# Fitting a helical minibinder to a Veillonella EutP/PduV protein

The surface this binder covers is a band of greasy side chains and exposed backbone, flanked by acidic residues. It belongs to a EutP/PduV family microcompartment system protein from Veillonella, and a 71-residue minibinder lays two helices and their connecting loop across it. Every structure and binding effect described here is a computational prediction, not a measurement.

Target sequence: MRLKIMIIGPRQSGKTTLANVIEDKVNELKATSDIRYGEYTIDMPSGYLESPWMYDCLIASNQDASVVFFLVDPLQQKQEYPPSFSKSFHGTICGIITKCDLANEAQIQKAYDTLQWIGITEPVIEWSSKTEQGKEDILAYKEFCKLLY

Starting binder: MSEEELERELREMLVMIMQRMRMAQQARYEAEDGGPPSPEYRAEQRFLLRMFRSGVRELKELLERLRREEQ

In silico complex, binder last:
């Protein structure tokens, strides 16, 4: 069975938009409390980050993924991730700074601090759904995931 | 070089590019400076990501050609 790309992020970080980009879907914006399985993605509910007892569910879902995207929204001031959280996941672990077209340099720097807090050791993609910065890199990971099989 | 060897080399190159990015990130964390990533680091990561994209494209094209030749 094909392993998927798991998407983890706080509320309003652009997680559903990213899932739609990877699934090649248009205008499908839905709020939900459930895990959403697409052909290529596993979109994790943002509420799972707000409840430490749900962290095991995030880690368990990693069994079905070869790539994990951790989203950081530089416009948000609060950190939602536990320290070194990425160390509990296996596969290719990539950080994504969303909405990078709207963020100033200090906000981008803080987003990198959050990624260091999470323990991200793989590449960081600066992404904007509006300008499409970073989209080609994200789609390359989609293709890479498909070529593993 | 045979096409089978080329496929293996492309797959290994992709893994090595990802490992290179990981090593650069780890070295940044270990430097104890703790500050934001330098413009040079961000530029290097973008360059390595571009190489990664190109390698993925080449591998995809190779595999599609090989599939056609089997028919």
């Amino acid at each position: 069975m094909r392993l998927k790309i798991m998407i983890i992020g706080p509320r309003q970080s652009g997680k559903t938009t990213l899932a739609n980009v990877i699934e090649d879907k248009v205008n499908e914006l839905k709020a939900t409390s459930d895990i959403r399985y697409g052909e290529y993605t596993i979109d994790m509910p943002s509420g799972y980050l707000e409840s430490p007892w749900m962290y095991d569910c995030l880690i368990a879902s990693n069994q079905d993924a070869s790539v994990v995207f951790f989203l950081v929204d530089p416009l948000q001031q609060k950190q939602e991730y536990p320290p070194s959280f990425s160390k509990s996941f296996h596969g290719t672990i990539c950080g994504i700074i969303t909405k990078c077209d709207l963020a100033n340099e200090a906000q981008i720097q803080k987003a990198y601090d959050t990624l260091q807090w999470i323990g991200i050791t793989e590449p960081v993609i600066e992404w904007s759904s509006k300008t499409e910065q970073g989209k080609e890199d994200i789609l390359a990971y989609k293709e890479f995931c498909k070529l593993l099989y | 070089m045979s096409e089978e060897e080329l496929e293996r080399e492309l797959r290994e190159m992709l893994v090595m590019i990802m490992q290179r990015m990981r090593m650069a990130q780890q070295a940044r964390y270990e430097a104890e400076d703790g500050g934001p990533p330098s413009p040079e680091y961000r530029a290097e990561q973008r360059f390595l990501l571009r190489m990664f994209r190109s390698g993925v494209r080449e591998l995809k094209e190779l595999l599609e050609r090989l599939r056609r030749e089997e028919q």

The site runs from the target's helix bearing Gln109 and Tyr112, over a loop at Ile120 to Pro123, to the helix bearing Asp137 and Phe144. Below, residues numbered up to 71 are the binder's, and higher numbers are the target's. Each mutant is built on the best design so far and compared with it.

## 1. What does V15L + Y41F do?

Neither Val15, in the binder's first helix, nor Tyr41, in its second, has a steady contact with the target.

Result: Predicted affinity rises, and both mutations are kept. Leu15 and Phe41 make no steady contact either. Elsewhere, Tyr29 gains packing against Thr121, while Gln25 loses a hydrogen bond to the Ile120 backbone. These contacts do not clearly explain the gain, though leucine's greater preference for helices may contribute.

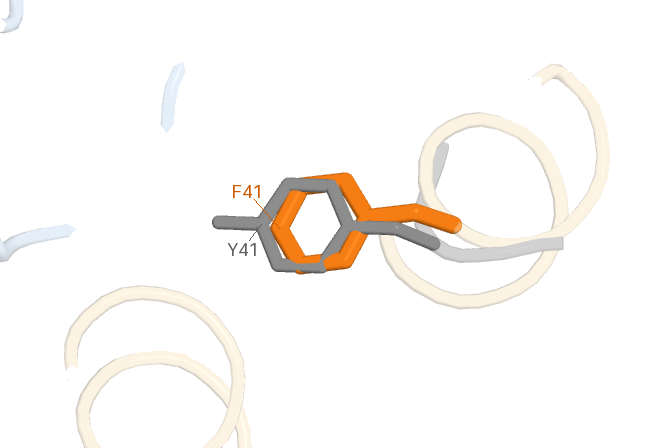
Y41F, with no target residue near enough to draw; in close-ups, old side chains are gray, new ones orange and target residues blue. Dashes in these pictures mark polar contacts in a single prediction; some don't hold up in repeat predictions, and the text doesn't count them.

## 2. How does Y29R + F52Y fare?

Tyr29, in the first helix, rests against Gln116, Ile120 and Thr121 and hydrogen-bonds to the Ile120 backbone. Phe52, in the second, sits on Ala140, Tyr141 and Phe144.

Result: The mutant scores far below the best design so far. Its position on the target cannot be predicted reliably. Losing the ring at 29 or bringing a hydroxyl into the greasy patch at 52 could each be responsible.

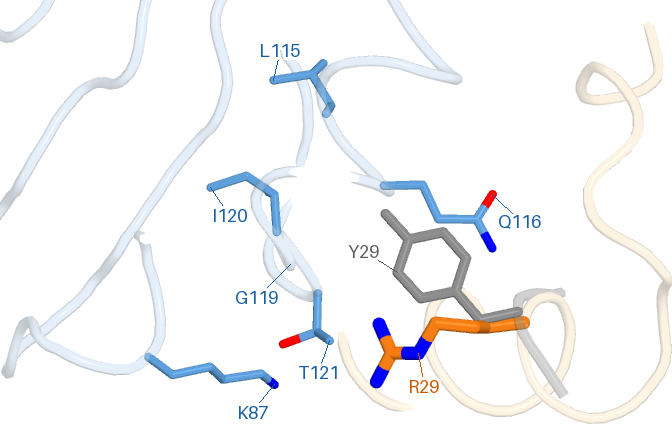
Y29R, overlaid on the earlier design's pose, near target residues including Gln116, Ile120 and Thr121.

## 3. What happens with P37N + F52G?

Pro37, in the binder's loop, lies against Tyr112. Phe52 covers the patch around Phe144.

Result: This is a large predicted loss. No dependable binding arrangement emerges. Glycine offers no side chain to bury and tends to destabilize helices, while asparagine lacks proline's rigid ring, so both sites may suffer.

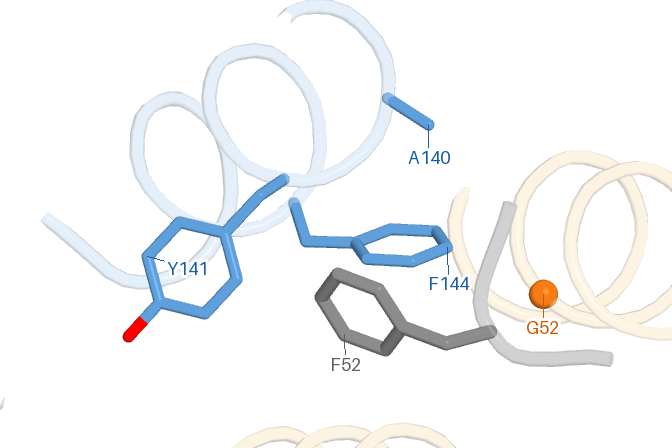
F52G beside the target's Ala140, Tyr141 and Phe144.

## 4. What is the effect of P36N + R46K?

Pro36, in the loop, contacts Gln109. Arg46, in the second helix, only grazes Glu126.

Result: The score is essentially level, and neither mutation is kept. Lys46 forms a salt bridge with Glu126. Asn36 just brushes Gln109, which Pro37 now contacts. The changes may cancel out, or these contacts may simply contribute little.

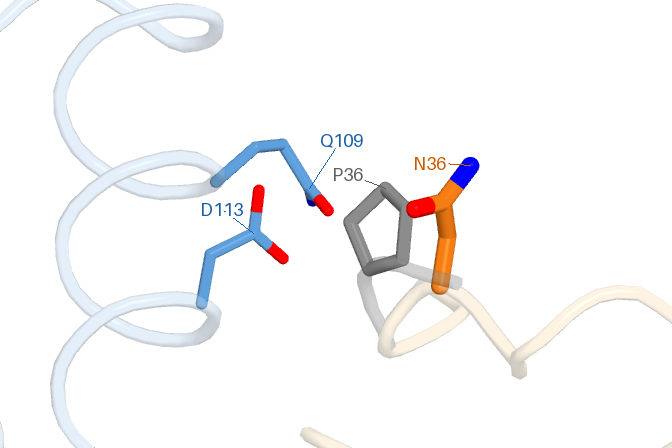
P36N with the target's Gln109 and Asp113.

## 5. Where does Y29E + V56K lead?

Tyr29 lies over Gln116, Ile120 and Thr121. Val56, in the second helix, nestles against Glu143 and Phe144.

Result: Predicted affinity falls sharply. The model cannot place this mutant with confidence. Lysine might seem a natural partner for Glu143, but both mutations put charges where uncharged side chains were packed, which is probably costly.

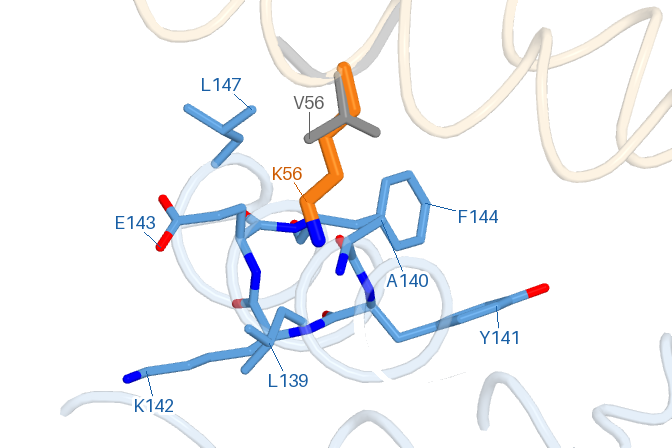
V56K, overlaid on the earlier design's pose, near target residues including Glu143, Phe144 and Leu147.

## 6. How does Q25A + R42D compare?

Gln25, in the first helix, leans on Thr121. Arg42, in the second, forms salt bridges with Glu105 and Glu126 and lies against Tyr112.

Result: The mutant is a far poorer predicted binder. Its placement is too uncertain to read contacts from. Aspartate would likely be repelled by the glutamates that attracted arginine, and alanine loses glutamine's reach toward the target's loop.

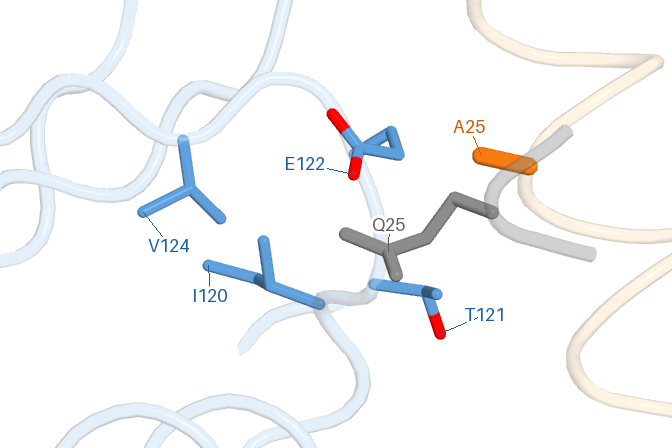
Q25A beside the target's Ile120, Thr121, Glu122 and Val124.

## 7. What do the lysines of P37K + F52K do?

The outgoing residues are both nonpolar: Pro37 against Tyr112, and Phe52 against Ala140, Tyr141 and Phe144.

Result: By the score, this mutant is greatly inferior. Again there is no trustworthy model of the complex. Burying a charge at 52 is a plausible cause, though Lys37 may share the blame.

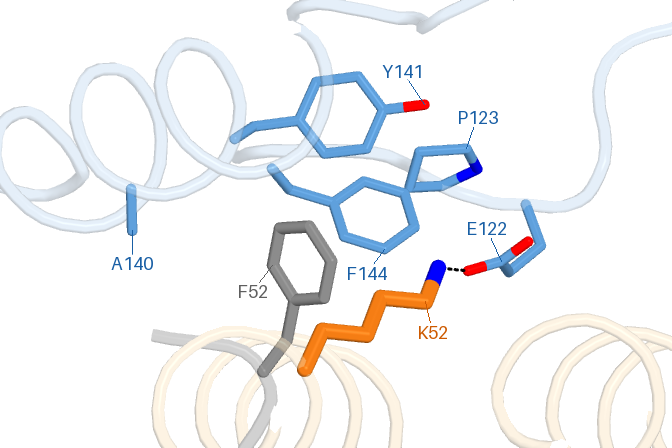
F52K near target residues including Ala140, Tyr141 and Phe144.

## 8. What comes of F52Y + V56I?

Phe52 and Val56 sit a helical turn apart, both touching Phe144. The mutations add a hydroxyl to one and a carbon to the other.

Result: The predicted loss is large. Tyr52 retains Ala140 and Phe144 but loses Tyr141, which the binder's Met18 picks up along with Pro123. Ile56 keeps Phe144 but loses Glu143. The patch may have little tolerance for extra bulk or polarity.

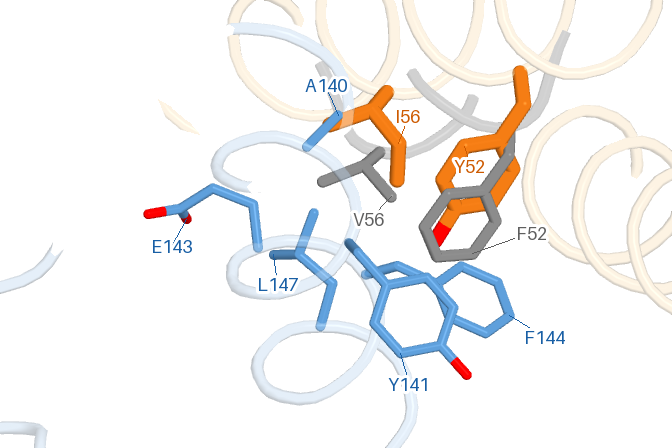
F52Y and V56I with the target's Ala140, Tyr141, Glu143, Phe144 and Leu147.

## 9. What does P37L + R53E change?

Pro37 contacts Tyr112. Arg53, in the second helix, lies along Ala140 and forms salt bridges with Glu136 and Asp137.

Result: The mutant scores well below the best design so far. Leu37 still touches Tyr112, and its backbone hydrogen-bonds to Gln109. Glu53, however, loses the salt bridges and brings its negative charge close to Glu136, making repulsion the likelier explanation.

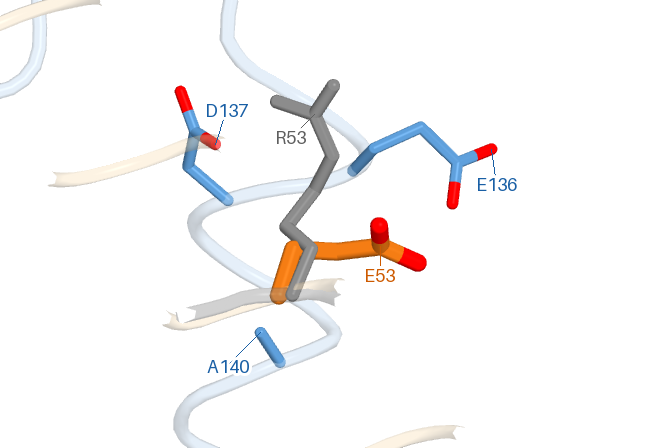
R53E beside the target's Glu136, Asp137 and Ala140.

## 10. How do the lysines of R22K + R46K compare with arginine?

Arg22, in the first helix, contacts Thr121 and forms a salt bridge with Glu122. Arg46 is at the fringe of Glu126.

Result: Predicted affinity holds about steady, and the arginines stay. Lys22 preserves the Glu122 salt bridge, and Lys46 again pairs with Glu126. In this setting, either positive side chain seems to serve.

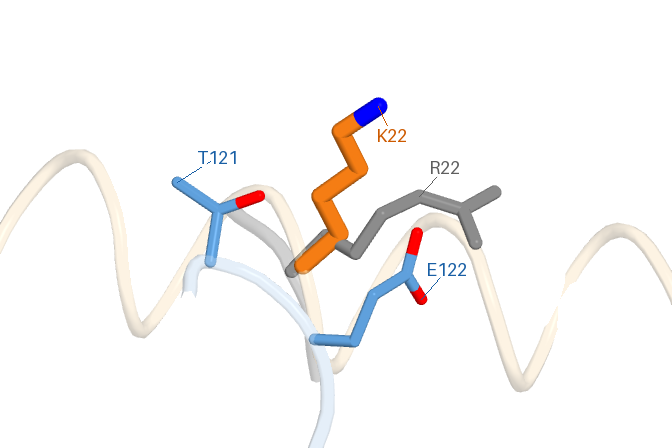
R22K with the target's Thr121 and Glu122.

## 11. What do the leucines of P36L + F52L do?

Pro36 touches Gln109 from the loop, while Phe52 spans Ala140, Tyr141 and Phe144.

Result: The mutant is a better predicted binder, and both mutations carry forward. Leu36 hardly reaches Gln109, and Leu52 contacts only Phe144. The first helix gains packing, with Leu15 against Phe144 and Leu148, and Arg11 against Leu148. Tyr29 loses Thr121, and Arg53 loses its Glu136 salt bridge. A smaller, still greasy residue at 52 may let the first helix settle closer, although Leu36 could also contribute.

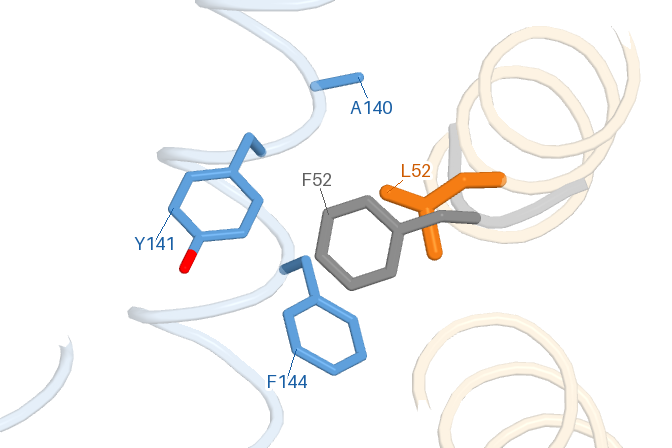
F52L beside the target's Ala140, Tyr141 and Phe144.

## 12. Does M13F + M16D make a difference?

Both methionines lie in the first helix, without steady target contacts.

Result: The score barely moves, and the mutations are dropped. Phe13 and Asp16 also stay clear of the target, which probably explains why such different chemistry is tolerated.

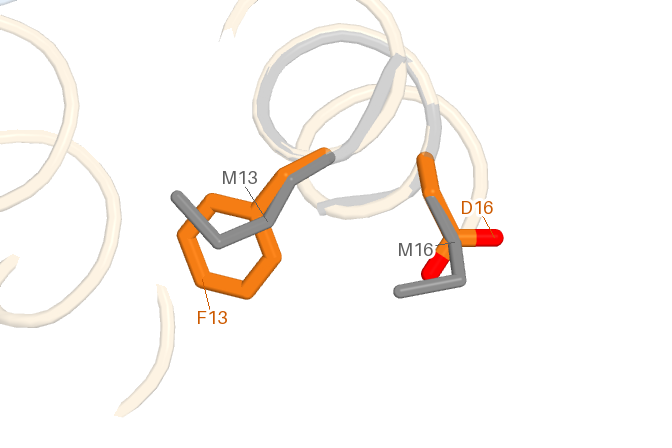
M13F and M16D, with no target residue near enough to draw.

## 13. How does R22K + G35D fare?

Arg22 now hydrogen-bonds to Tyr149 as well as pairing with Glu122. Gly35, in the loop, skims Gln116.

Result: Predicted affinity falls. Lys22 touches Glu122 but makes neither the salt bridge nor the hydrogen bond, and Asp35 has no steady contact. Leu15 also loses Phe144. R22K appeared harmless in mutant 10, so either arginine matters more now that it reaches Tyr149, or the loop needs glycine's flexibility.

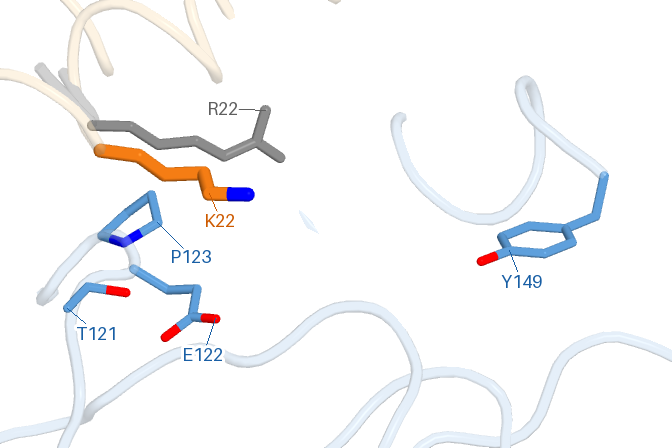
R22K with the target's Thr121, Glu122, Pro123 and Tyr149.

## 14. What happens with Q26R + P37S?

Gln26, in the first helix, has no steady target contact. Pro37 lies against Tyr112, with its backbone hydrogen-bonded to Gln109.

Result: This mutant is inferior by the score. Arg26 finds no partner. Ser37 touches Gln109 and Tyr112 but loses the hydrogen bond. Leu36 gains contacts with Tyr112 and Gln116, while Leu15 loses Phe144 and Arg22 loses Tyr149. A looser loop may be changing how the whole binder sits.

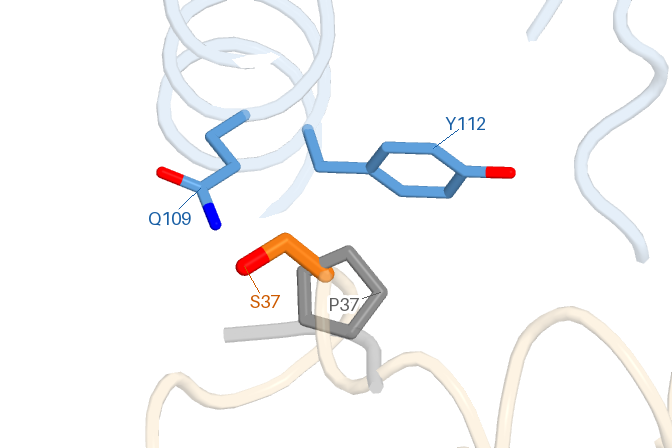
P37S beside the target's Gln109 and Tyr112.

## 15. What is the effect of D33G + P37S?

Both mutations fall in the loop, where Asp33 has no steady target contact and Pro37 meets Gln109 and Tyr112.

Result: Predicted affinity drops steeply. Gly33 makes no steady contact, and Ser37 behaves as in mutant 14, with the same losses at Leu15 and Arg22. The contacts do not explain the larger drop; glycine may loosen the loop further.

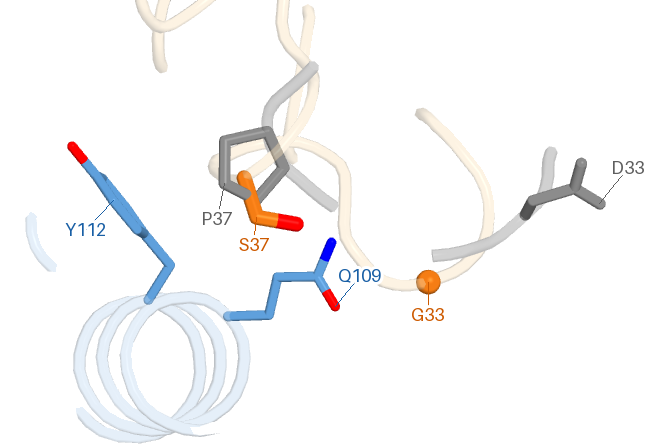
D33G and P37S with the target's Gln109 and Tyr112.

## 16. What do the rings of Q25H + L52Y do?

Gln25 hydrogen-bonds to the backbone of Thr121 and Glu122. Leu52 rests on Phe144.

Result: The mutant is a much poorer predicted binder. His25 lies against Thr121, Glu122 and Pro123 but keeps only the Glu122 hydrogen bond. Tyr52 touches Ala140 and Phe144, while Arg22 loses Tyr149 and Pro37 loses its hydrogen bond. Every mutant carrying Tyr52 scores poorly, suggesting a bad fit, though it is never tested alone.

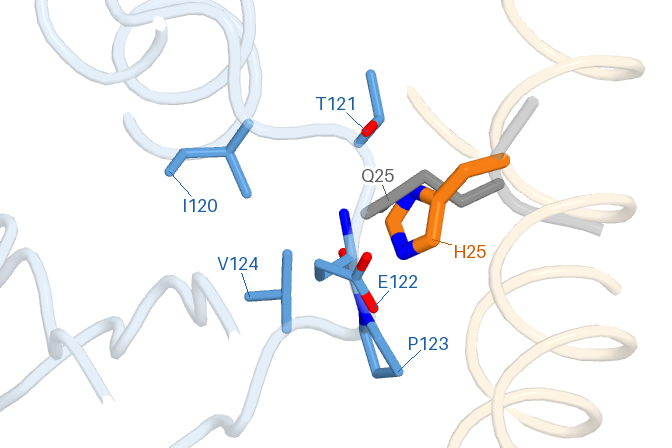
Q25H beside the target's loop and strand residues Ile120 to Val124.

## 17. What does R42A + R53L do?

Arg42 pairs with Glu105 and Glu126 and rests on Tyr112. Arg53 pairs with Asp137 and touches Glu136 and Ala140.

Result: The mutant scores far below the best design so far. The binder shifts on the target. Ala42 only grazes Glu122, Leu53 touches Asp137 and Ala140 without any charge pairing, and Arg22 loses its Glu122 salt bridge. The arginines probably help hold the binder in register.

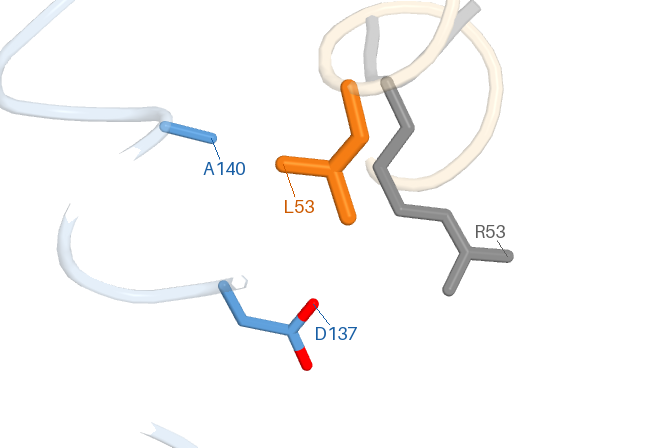
R53L with the target's Asp137 and Ala140, the earlier binder overlaid on the mutant's pose.

## What this target wants

The best design overall is mutant 11, carrying V15L + P36L + Y41F + F52L. It scores far above the starting binder, and its interface is predicted with confidence.

Final binder: MSEEELERELREMLLMIMQRMRMAQQARYEAEDGGLPSPEFRAEQRFLLRMLRSGVRELKELLERLRREEQ

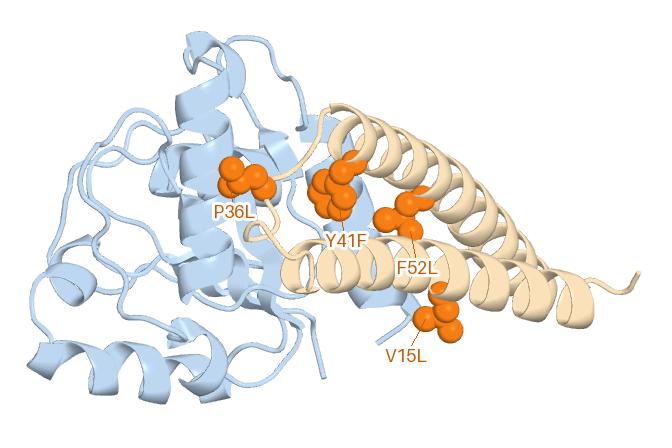
The final complex, with the target pale blue, the binder pale orange and side chains that differ from the start as orange spheres.

Because mutations came in pairs, the lessons for individual positions are inferences. The predictions favor a hydrophobic cluster around the target's Phe144, supplied by the binder's Leu14, Leu15, Met18, Leu52 and Val56. Position 52 does best with leucine and accepts phenylalanine. Tyrosine, glycine and lysine there appear only in large predicted losses, as do isoleucine and lysine at 56.

Around that cluster, the predictions favor positive charges facing the target's acids: Arg22 at Glu122, Arg42 at Glu105 and Glu126, and Arg53 at Asp137. They also favor Gln25 and Tyr29 hydrogen-bonding to the target's loop backbone, and a rigid Pro37 against Tyr112. Binder positions 13, 16, 36 and 46 look more forgiving. The changes to avoid are acids facing acids, charges at greasy contacts and extra flexibility in the binder's loop.